# Notebook: a VH/VL pair against a DUF4362 domain protein

One arginine on the target stands out: in the modelled starting complex, two acidic residues of the antibody's light chain form salt bridges with it. The target is a DUF4362 domain-containing protein from Exiguobacterium, and the binder is an antibody Fv. All structures here, and every verdict on whether a change helps, hurts or does nothing, come from computation, not from an experiment.

Target sequence: MRKRIYLLFGVGILMLAGCASNDYPSEEAIKNGDIVTTPERANVDQFETFLQRVEANKKDTIRITNYTTEGDAILEDITYDGKQFVYSLDSSRDEYCSQADDREKEVCRNMQKKAENEGYVFTLTDCQEGQDHIVFTARPGELSDR

Starting binder, VH then VL: VH: EVQLEQSGAELMKPGASVKISCKATGYTFLYYNAEWIKQRPGHSLEWIGEINISKGYTYYNEKVKGKVTFTADASSNTAYMQLSSLTSEDSAVYYCARALNVMSYWGQGTTLTVSS VL: DIELTQSPATLSVTPGDSVSLSCRASQSVKDDLHWYQQKSHESPRLLIKYANELESGIPSRFSGSGSGTDFTLSINSVETEDFGVYFCQQDLTSPQTFGGGTKLDIK

Modelled complex:
């Protein structure tokens, strides 16, 4: 006796599972190689690796993940596609499907490095929506400049 | 010239709320965090937390979680700290500071006195 | 939280003396340690950033050294305007934390 009802359960379960959890603790982010600056500065050398690949015209993606006091993750993805940057912001606060609502992708044509007294500011510029995005602030010694 | 001008001294009763302002001039407000620091008489400096001005994200010291709210108004270059449910333990001088990575410029301080 | 322990708590000196102030972290803060001066009734002023970088406009008689857990602020030939309280601060890990301070008094 075949239970065709099981196939219908599979579809319903998949939809619920897709919205079950948005938890992304900082220990997991660090282990995954995300750049984290809050609550603890980690993997910041990966930003230099990304810059080297951009200079070489090679595709690459980095994630910069930061946290509120409540432990909510704020994910910024920067993809260099060989020509341009794709910026996306994802807030993982909602346990259910809010990830789609927070994911806006934006093309930016350039990245600028500006020296400041306290370090270097990296900004995505010439963006589709017309607003620049400050994406990383390096401290002295975090970048190997030539 | 970089300047951070804070609102004036406050005398408050227990249970009230207060909002302290920090007006920035002489720099690009969006590039920097606003940091908030507490100093009780005879005590060291205590970091309260920060707000990323460009993105509006906040990070609070766990010791003040639920007591403090940071906001900012980019059109007026002003950061705000609101303290709620005031007690005598909140009596202190409160500083704002500008940080890219390090707190290089500080406001003049705002004295809060909470007494019944 | 990373605890910063400053010593001595008070240091009494005569103008012209050279002094060293200690800051010890409960765990490594790498080079992310900064020094501030606070004079009576004033806000703190940044002196040294990233353990050993002199802030613009600060006299060269101030210097910083150390890395990891042990840090020193040195003042070569103390001047009368140097009296006040000195704080170390770390920002490697949130929450950012300050030391308890060292008061530099005139003898």
């Amino acid at each position: 006796m075949r239970k065709r009802i099981y196939l219908l359960f599979g579809v319903g379960i998949l939809m619920l599972a897709g919205c079950a959890s948005n938890d992304y603790p900082s220990e997991e982010a660090i282990k995954n190689g995300d750049i984290v600056t809050t609550p603890e500065r980690a993997n910041v050398d990966q930003f230099e690796t990304f810059l080297q690949r951009v200079e070489a015209n090679k595709k690459d993606t980095i994630r910069i993940t930061n946290y509120t006091t409540e432990g909510d993750a704020i994910l910024e993805d920067i993809t260099y596609d060989g020509k341009q940057f794709v910026y996306s912001l994802d807030s993982s606060r909602d346990e259910y499907c809010s990830q789609a609502d927070d994911r806006e992708k934006e093309v930016c044509r350039n990245m600028q490095k500006k020296a400041e007294n306290e370090g270097y500011v990296f900004t995505l510029t010439d963006c589709q929506e017309g607003q620049d995005h400050i994406v990383f602030t390096a401290r002295p010694g975090e970048l190997s400049d030539r | 010239e970089v300047q951070l001008e804070q609102s004036g001294a406050e005398l408050m009763k227990p249970g009230a709320s207060v909002k302290i302002s920090c007006k920035a001039t002489g720099y690009t407000f969006l590039y920097y965090n606003a940091e908030w620091i507490k100093q009780r008489p005879g005590h060291s400096l205590e970091w309260i937390g920060e707000i990323n001005i460009s993105k509006g994200y906040t990070y609070y010291n766990e010791k003040v979680k639920g007591k403090v709210t940071f906001t900012a108004d980019a059109s007026s270059n002003t950061a705000y700290m609101q303290l709620s449910s005031l007690t005598s333990e909140d009596s202190a001088v409160y500083y704002c500071a500008r940080a890219l990575n390090v707190m290089s410029y500080w406001g003049q301080g705002t004295t809060l006195t909470v007494s019944s | 939280d990373i605890e910063l322990t400053q010593s001595p708590a008070t240091l009494s000196v005569t103008p012209g003396d050279s002094v060293s102030l200690s800051c010890r972290a409960s765990q490594s803060v790498k080079d992310d340690l900064h020094w501030y001066q606070q004079k009576s009734h004033e806000s703190p002023r940044l002196l040294i950033k990233y353990a050993n970088e002199l802030e613009s406009g600060i006299p060269s008689r101030f210097s910083g050294s150390g890395s990891g857990t042990d840090f020193t602020l040195s003042i070569n030939s103390v001047e009368t305007e140097d009296f006040g309280v000195y704080f170390c601060q770390q920002d490697l890990t949130s929450p950012q934390t300050f030391g308890g301070g060292t008061k530099l008094d005139i003898k």

Numbering runs sequentially along each chain. The arginine is target R139, paired with VL D32 and VL D91. Beside it, VH CDR-H3 reaches target E118, with L100 packing there and R98 forming a salt bridge. Further along, VH Y57 lies on target I74, VH Y31 on target K114 and I134, and VH Y59 on the target loop around P39 and T69. Each variant below is built on the best design so far.

## 1. VH S54N

VH S54, in CDR-H2, only grazes target I134. The change swaps a small polar side chain for a larger one.

Predicted affinity for the S54N variant goes down, so S54 stays. The modelled N54 now packs against target I134, which is more contact than before. The contacts therefore don't explain the loss.

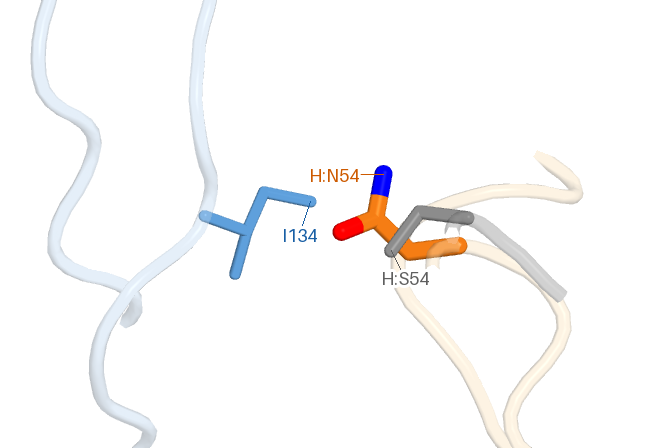
Close-up of VH S54N beside target I134, with the old side chain in gray, the new one in orange and the target residue in blue. Throughout, dashed lines are the polar contacts of just the one model drawn; the text follows the consensus of the predictions, so the two can differ.

## 2. VH Y31Q + VH Y59R + VL D32E

VH Y31 (CDR-H1) packs on target K114 and I134. VH Y59 (CDR-H2) lies across target T38, P39, Y67, T68 and T69. VL D32 (CDR-L1) forms a salt bridge with target R139, and glutamate would keep its charge.

If these three changes are applied to the binder, binding is expected to go down sharply. The best design so far is unchanged. The model gives no reliable placement for the new side chains. Losing two aromatic rings at once is a plausible cause, though the three changes can't be separated.

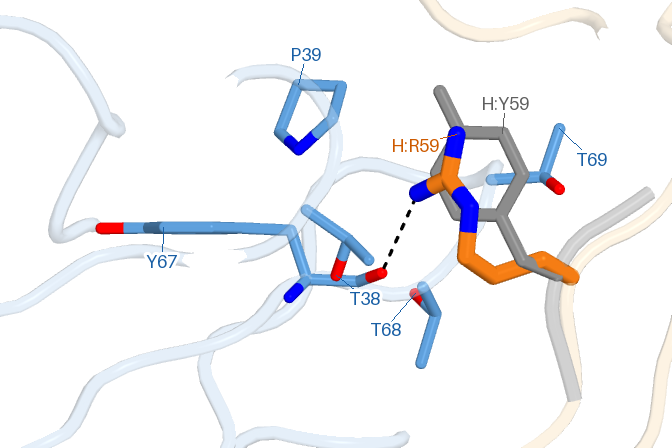
Close-up of VH Y59R with target T38, P39, Y67, T68 and T69.

## 3. VH Y57P + VL D91E

VH Y57 (CDR-H2) packs on target I74. VL D91 (CDR-L3) holds target R139 twice, through a salt bridge and a backbone hydrogen bond.

Y57P + D91E seems to diminish modelled affinity greatly, and neither change is kept. No dependable pose emerges to show new contacts. E91 keeps the negative charge but is longer, so it may not fit the same pairing. Proline may equally be at fault.

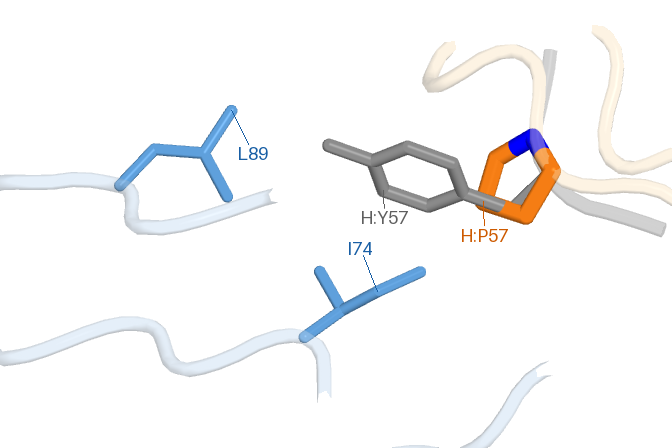
Close-up of VH Y57P with target I74 and L89.

## 4. VH S54E + VH S104G + VL Y50T

VH S54 grazes target I134. VH S104 (CDR-H3) hydrogen-bonds to target E118 and packs on it. VL Y50 (CDR-L2) hydrogen-bonds to the backbone of target E118 and packs on target R139 and P140.

Quick pass on S54E + S104G + Y50T: seems binding-neutral by prediction, so the best design so far stays as it was. E54 gains packing on target I134 and a hydrogen bond to its backbone, while G104 and T50 keep only slight contact with target E118 and P140 respectively. Elsewhere, VH N101 loses its hydrogen bond to the backbone of target E118. Gains and losses may simply cancel.

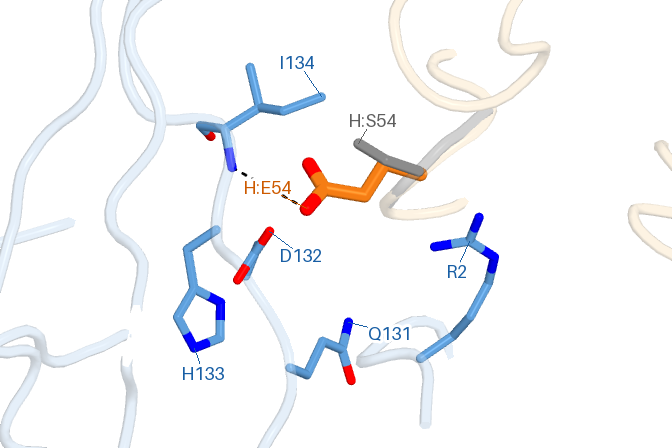
Close-up of VH S54E with target R2, Q131, D132, H133 and I134.

## 5. VL D91P + VL T93I

Both positions are in CDR-L3. VL D91 makes the salt bridge and backbone hydrogen bond to target R139, and VL T93 lightly touches target P39 and E40.

Predicted affinity for the D91P + T93I variant goes down by a large margin, and the change is dropped. The interface is not confidently modelled. Proline carries no charge to offer target R139, which probably matters, although T93I changes alongside it.

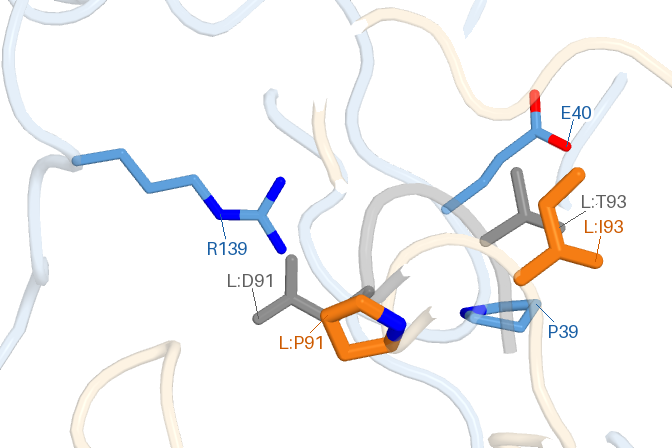
Close-up of VL D91P and T93I with target P39, E40 and R139.

## 6. VH Y57F + VH N101F

VH Y57 packs on target I74. VH N101 (CDR-H3) hydrogen-bonds to the backbone of target E118 and A138 and packs on target R139.

If Y57F + N101F is applied to the binder, binding is expected to go up. This variant becomes the best design so far, and later changes build on it. F57 still packs on target I74. F101 gives up the hydrogen bonds but now packs on target R41, T137, A138 and R139. That wider aromatic contact is a likely contributor, though the pair was tested only together.

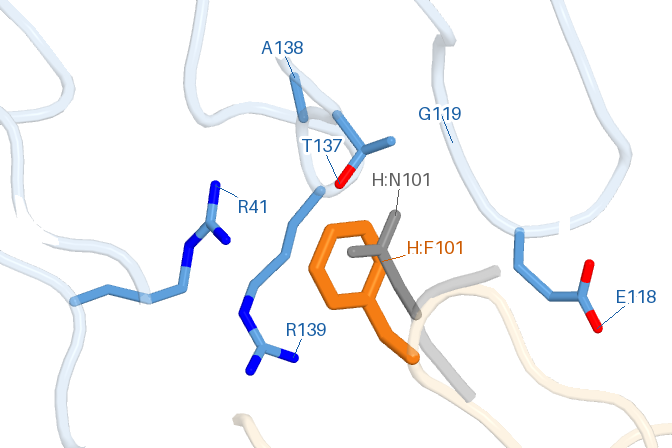
Close-up of VH N101F with target R41, E118, G119, T137, A138 and R139.

## 7. VH Y31F + VH F57P + VL L92K

In the best design so far, VH Y31 hydrogen-bonds to target K114 and packs on target K114, E116, V121 and I134. VH F57 packs on target I74, and VL L92 (CDR-L3) grazes target R139.

Y31F + F57P + L92K seems to diminish predicted affinity, and all three are set aside. F31 keeps the packing but loses the hydrogen bond to target K114, since phenylalanine lacks the hydroxyl. That may be part of the cost. P57 still packs on target I74, and K92 only brushes target E40.

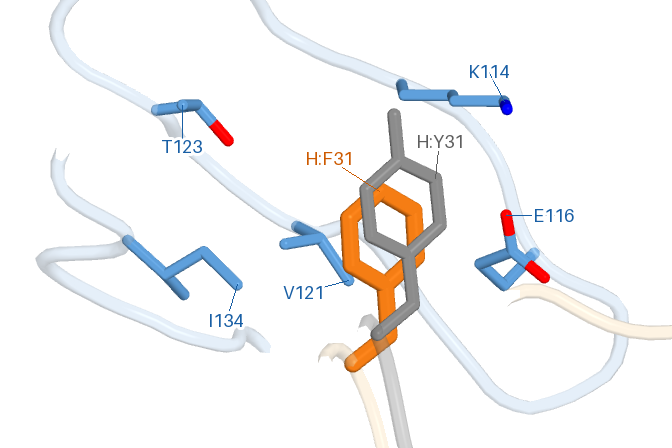
Close-up of VH Y31F with target K114, E116, V121, T123 and I134.

## 8. VH F101G + VH V102H

Both changes fall in CDR-H3. VH F101 packs on target R41, T137, A138 and R139, while its neighbor V102 packs on target E118.

Quick pass on F101G + V102H: seems to hurt predicted binding badly. The best design so far keeps both residues. The new arrangement can't be placed with confidence. Glycine has no side chain to replace the phenylalanine's packing, a probable factor, but V102H remains entangled with it.

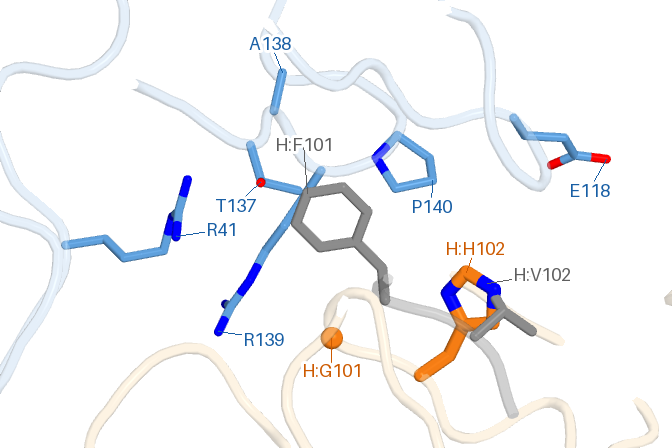
Close-up of VH F101G and V102H with target R41, E118, T137, A138, R139 and P140.

## 9. VH Y31F + VH F57W + VH F101L

VH Y31 brings its hydrogen bond to target K114 and its packing around it. VH F57 covers target I74, and VH F101 covers target R41, T137, A138 and R139.

Predicted affinity for the Y31F + F57W + F101L variant goes down steeply, so nothing carries forward. The model does not settle on a trustworthy pose. Leucine is smaller than phenylalanine and not aromatic, so it may cover target R139 and its neighbors less well. The combination leaves that unproven.

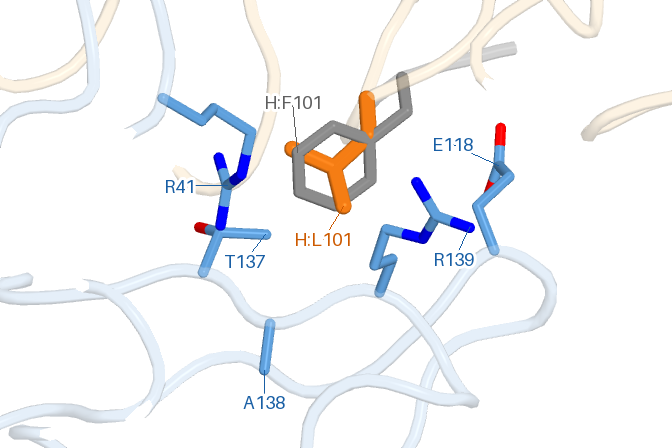
Close-up of VH F101L with target R41, E118, T137, A138 and R139.

## 10. VH R98K + VH F101W + VL T93D

VH R98 (CDR-H3) forms a salt bridge with target E118. VH F101 packs on target R41, T137, A138 and R139, and VL T93 packs on target E40.

If R98K + F101W + T93D is applied to the binder, binding is expected to go down heavily. The best design so far stands. No new contact can be read with confidence. D93 would put a negative charge near target E40, a likely source of repulsion, but the other two changes may also contribute.

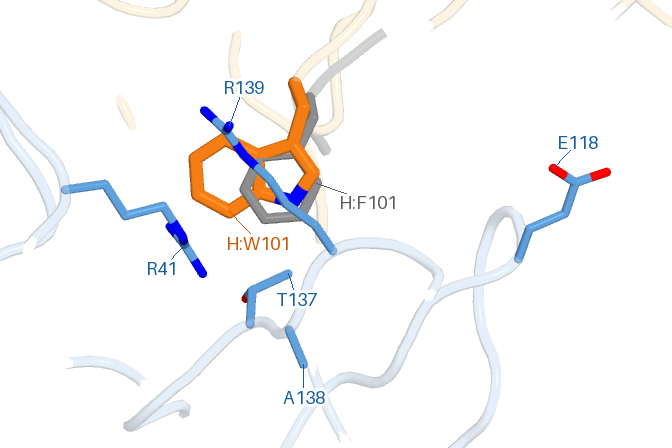
Close-up of VH F101W with target R41, E118, T137, A138 and R139.

## 11. VL T93K

This is a single change. VL T93 packs on target E40, and lysine brings a positive charge to the same spot.

T93K seems to leave modelled affinity intact, and T93 is retained. K93 packs on target E40 much as threonine did, and no salt bridge appears in the model. With the contact so little altered, a flat result is unsurprising.

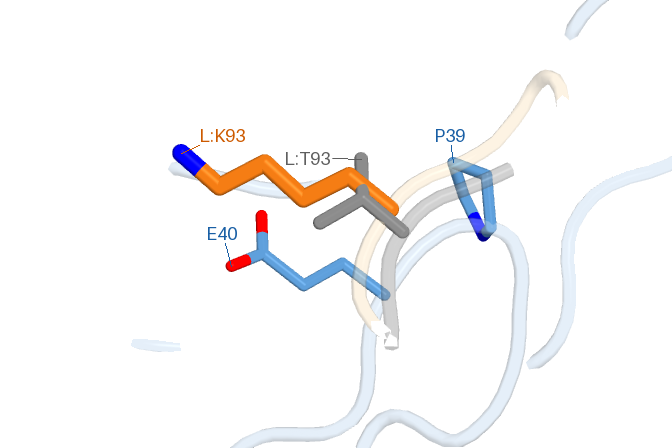
Close-up of VL T93K with target P39 and E40.

## 12. VH Y32R + VH L100D + VL Y50L

VH Y32 (CDR-H1) hydrogen-bonds to target E116 and packs on it. VH L100 packs on target E116, E118, G119, V121 and T137. VL Y50 hydrogen-bonds to the backbone of target E118 and packs on target P140.

Quick pass on Y32R + L100D + Y50L: seems to hurt predicted binding severely, and the changes are discarded. The variant's own pose is too uncertain to interpret. D100 would replace a greasy side chain with a negative charge near target E116 and E118, which is probably unfavorable. Its share of the loss is unknown.

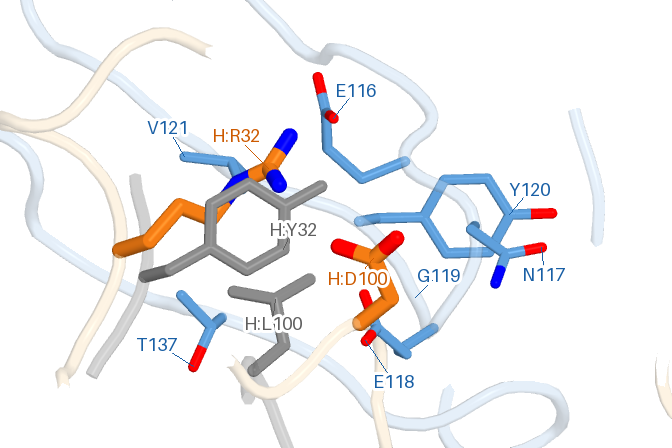
Close-up of VH L100D and Y32R, with the variant laid onto the earlier design's pose, and target E116, N117, E118, G119, Y120, V121 and T137.

## 13. VH F57S + VH R98F + VL K49R

VH F57 packs on target I74, VH R98 forms a salt bridge with target E118, and VL K49, a framework residue, hydrogen-bonds to target N117.

Predicted affinity for the F57S + R98F + K49R variant goes down by a wide margin, leaving the best design so far in place. The modelled interface is unreliable. S57 is small and polar where target I74 offers a greasy surface, which may be costly, but the trial doesn't isolate it.

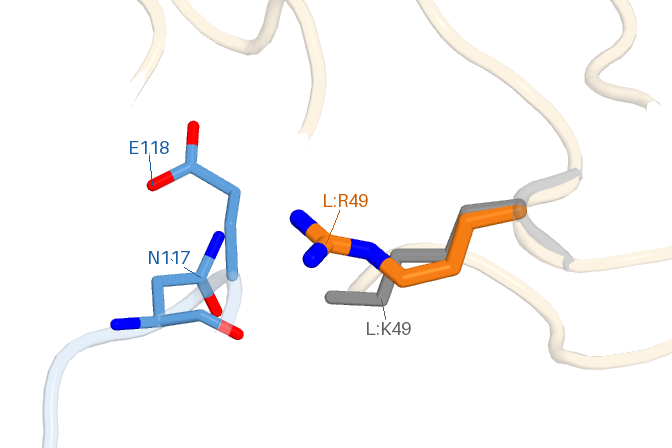
Close-up of VL K49R, with the variant laid onto the earlier design's pose, and target N117 and E118.

## 14. VL S94K

Another single change, in CDR-L3. VL S94 packs on target P39, at the edge of the interface.

If S94K is applied to the binder, binding is expected to go up by a large margin. It becomes the best design so far. K94 packs on both target T38 and P39 and makes a backbone-to-backbone hydrogen bond with P39. Lysine's longer side chain probably helps by covering more of this loop. The gain comes even though VH R98 loses its modelled salt bridge with target E118.

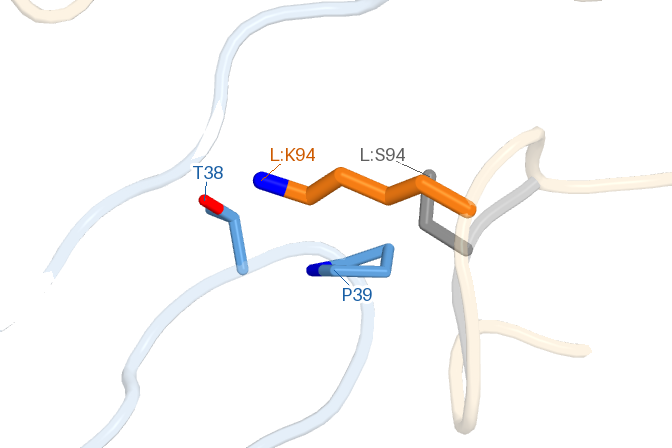
Close-up of VL S94K with target T38 and P39.

## 15. VH F57W + VH L100G + VL Y50I

VH F57 now packs on target N66 and I74. VH L100 packs on target E118, G119 and T137, and VL Y50 only skims target R139.

F57W + L100G + Y50I seems to diminish predicted affinity strongly, so the variant is rejected. W57 reaches target I74, E76 and L89, but G100 barely meets target T137 and I50 barely meets P140. Losing the leucine's greasy side chain is the likeliest cost, as far as a triple change allows.

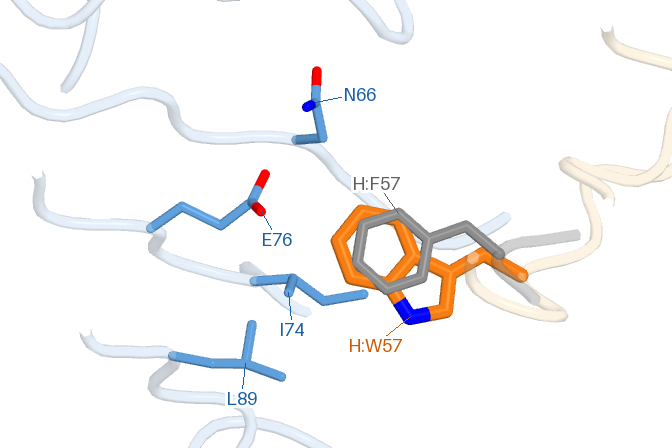
Close-up of VH F57W with target N66, I74, E76 and L89.

## 16. VH L100T + VL L92W

VH L100 packs on target E118, G119 and T137. VL L92 packs on target E40.

Quick pass on L100T + L92W: seems to hurt predicted binding markedly. Both leucines remain. T100 packs only on target T137, and W92 merely skims target P39 and R139. Threonine is smaller and more polar than leucine, which may account for some of the loss, with L92W as a second suspect.

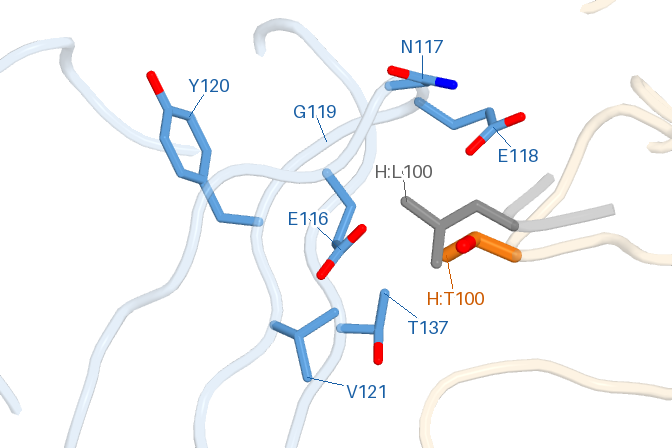
Close-up of VH L100T with target E116, N117, E118, G119, Y120, V121 and T137.

## 17. VH F57W + VL D32L + VL L92K

VH F57 packs on target N66 and I74, VL D32 forms a salt bridge with target R139, and VL L92 packs on target E40.

Predicted affinity for the F57W + D32L + L92K variant goes up, and it becomes the best design so far. W57 packs on target N66, I74, E76 and L89. L32 trades its salt bridge for packing on target R139, while K92 gains a salt bridge with target E40. That new pairing of opposite charges probably helps, but the three changes share the credit.

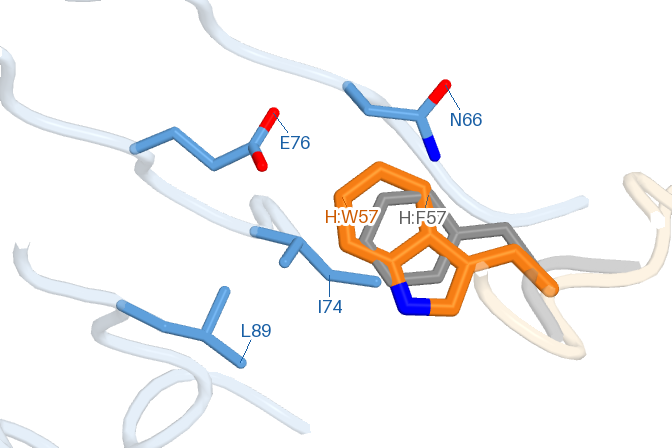
Close-up of VH F57W with target N66, I74, E76 and L89.

## The final design

The variant from entry 17 is the overall best, predicted to bind far better than the start. It carries VH Y57W and N101F with VL D32L, L92K and S94K.

Final binder, VH then VL: VH: EVQLEQSGAELMKPGASVKISCKATGYTFLYYNAEWIKQRPGHSLEWIGEINISKGWTYYNEKVKGKVTFTADASSNTAYMQLSSLTSEDSAVYYCARALFVMSYWGQGTTLTVSS VL: DIELTQSPATLSVTPGDSVSLSCRASQSVKDLLHWYQQKSHESPRLLIKYANELESGIPSRFSGSGSGTDFTLSINSVETEDFGVYFCQQDKTKPQTFGGGTKLDIK

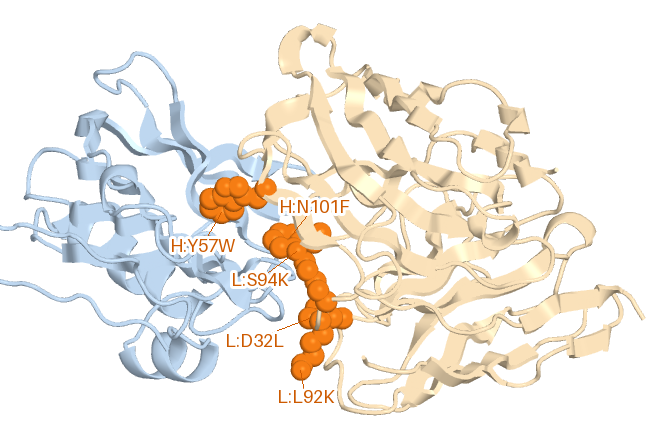
The whole final complex, with the target in pale blue, the binder in pale orange, and side chains that differ from the start as orange spheres.

## What this target wants from a binder

The clearest lesson is at VL 94, where lysine, tested alone, gives a large predicted gain beside target T38 and P39. Next to it, VL 93 tolerates threonine or lysine near target E40. Aspartate there appears only in a failed combination, but adding negative charge beside E40 looks unwise. At VL 92, lysine is favored when it pairs with E40, though it also appears in a losing variant where that salt bridge is absent.

Target R139 favors an aspartate at VL 91: both glutamate and proline there belong to variants with large predicted losses. VL 32 need not be acidic, since leucine sits in the final design.

In VH, position 101 favors phenylalanine across target R41, T137, A138 and R139. Glycine, leucine and tryptophan all appear in losing combinations. Position 100 favors leucine, as aspartate, glycine and threonine all accompany large losses. Position 57 favors an aromatic over target I74, with tryptophan reaching farthest, while proline and serine occur only in losing variants. Tyrosine at VH 31 also looks worth keeping near target K114. At VH 54, asparagine alone is predicted to hurt, so extra contact is no guarantee of a gain.

Most of these changes were tested in groups, so apart from the single changes, these are leanings in the predictions, not settled rules.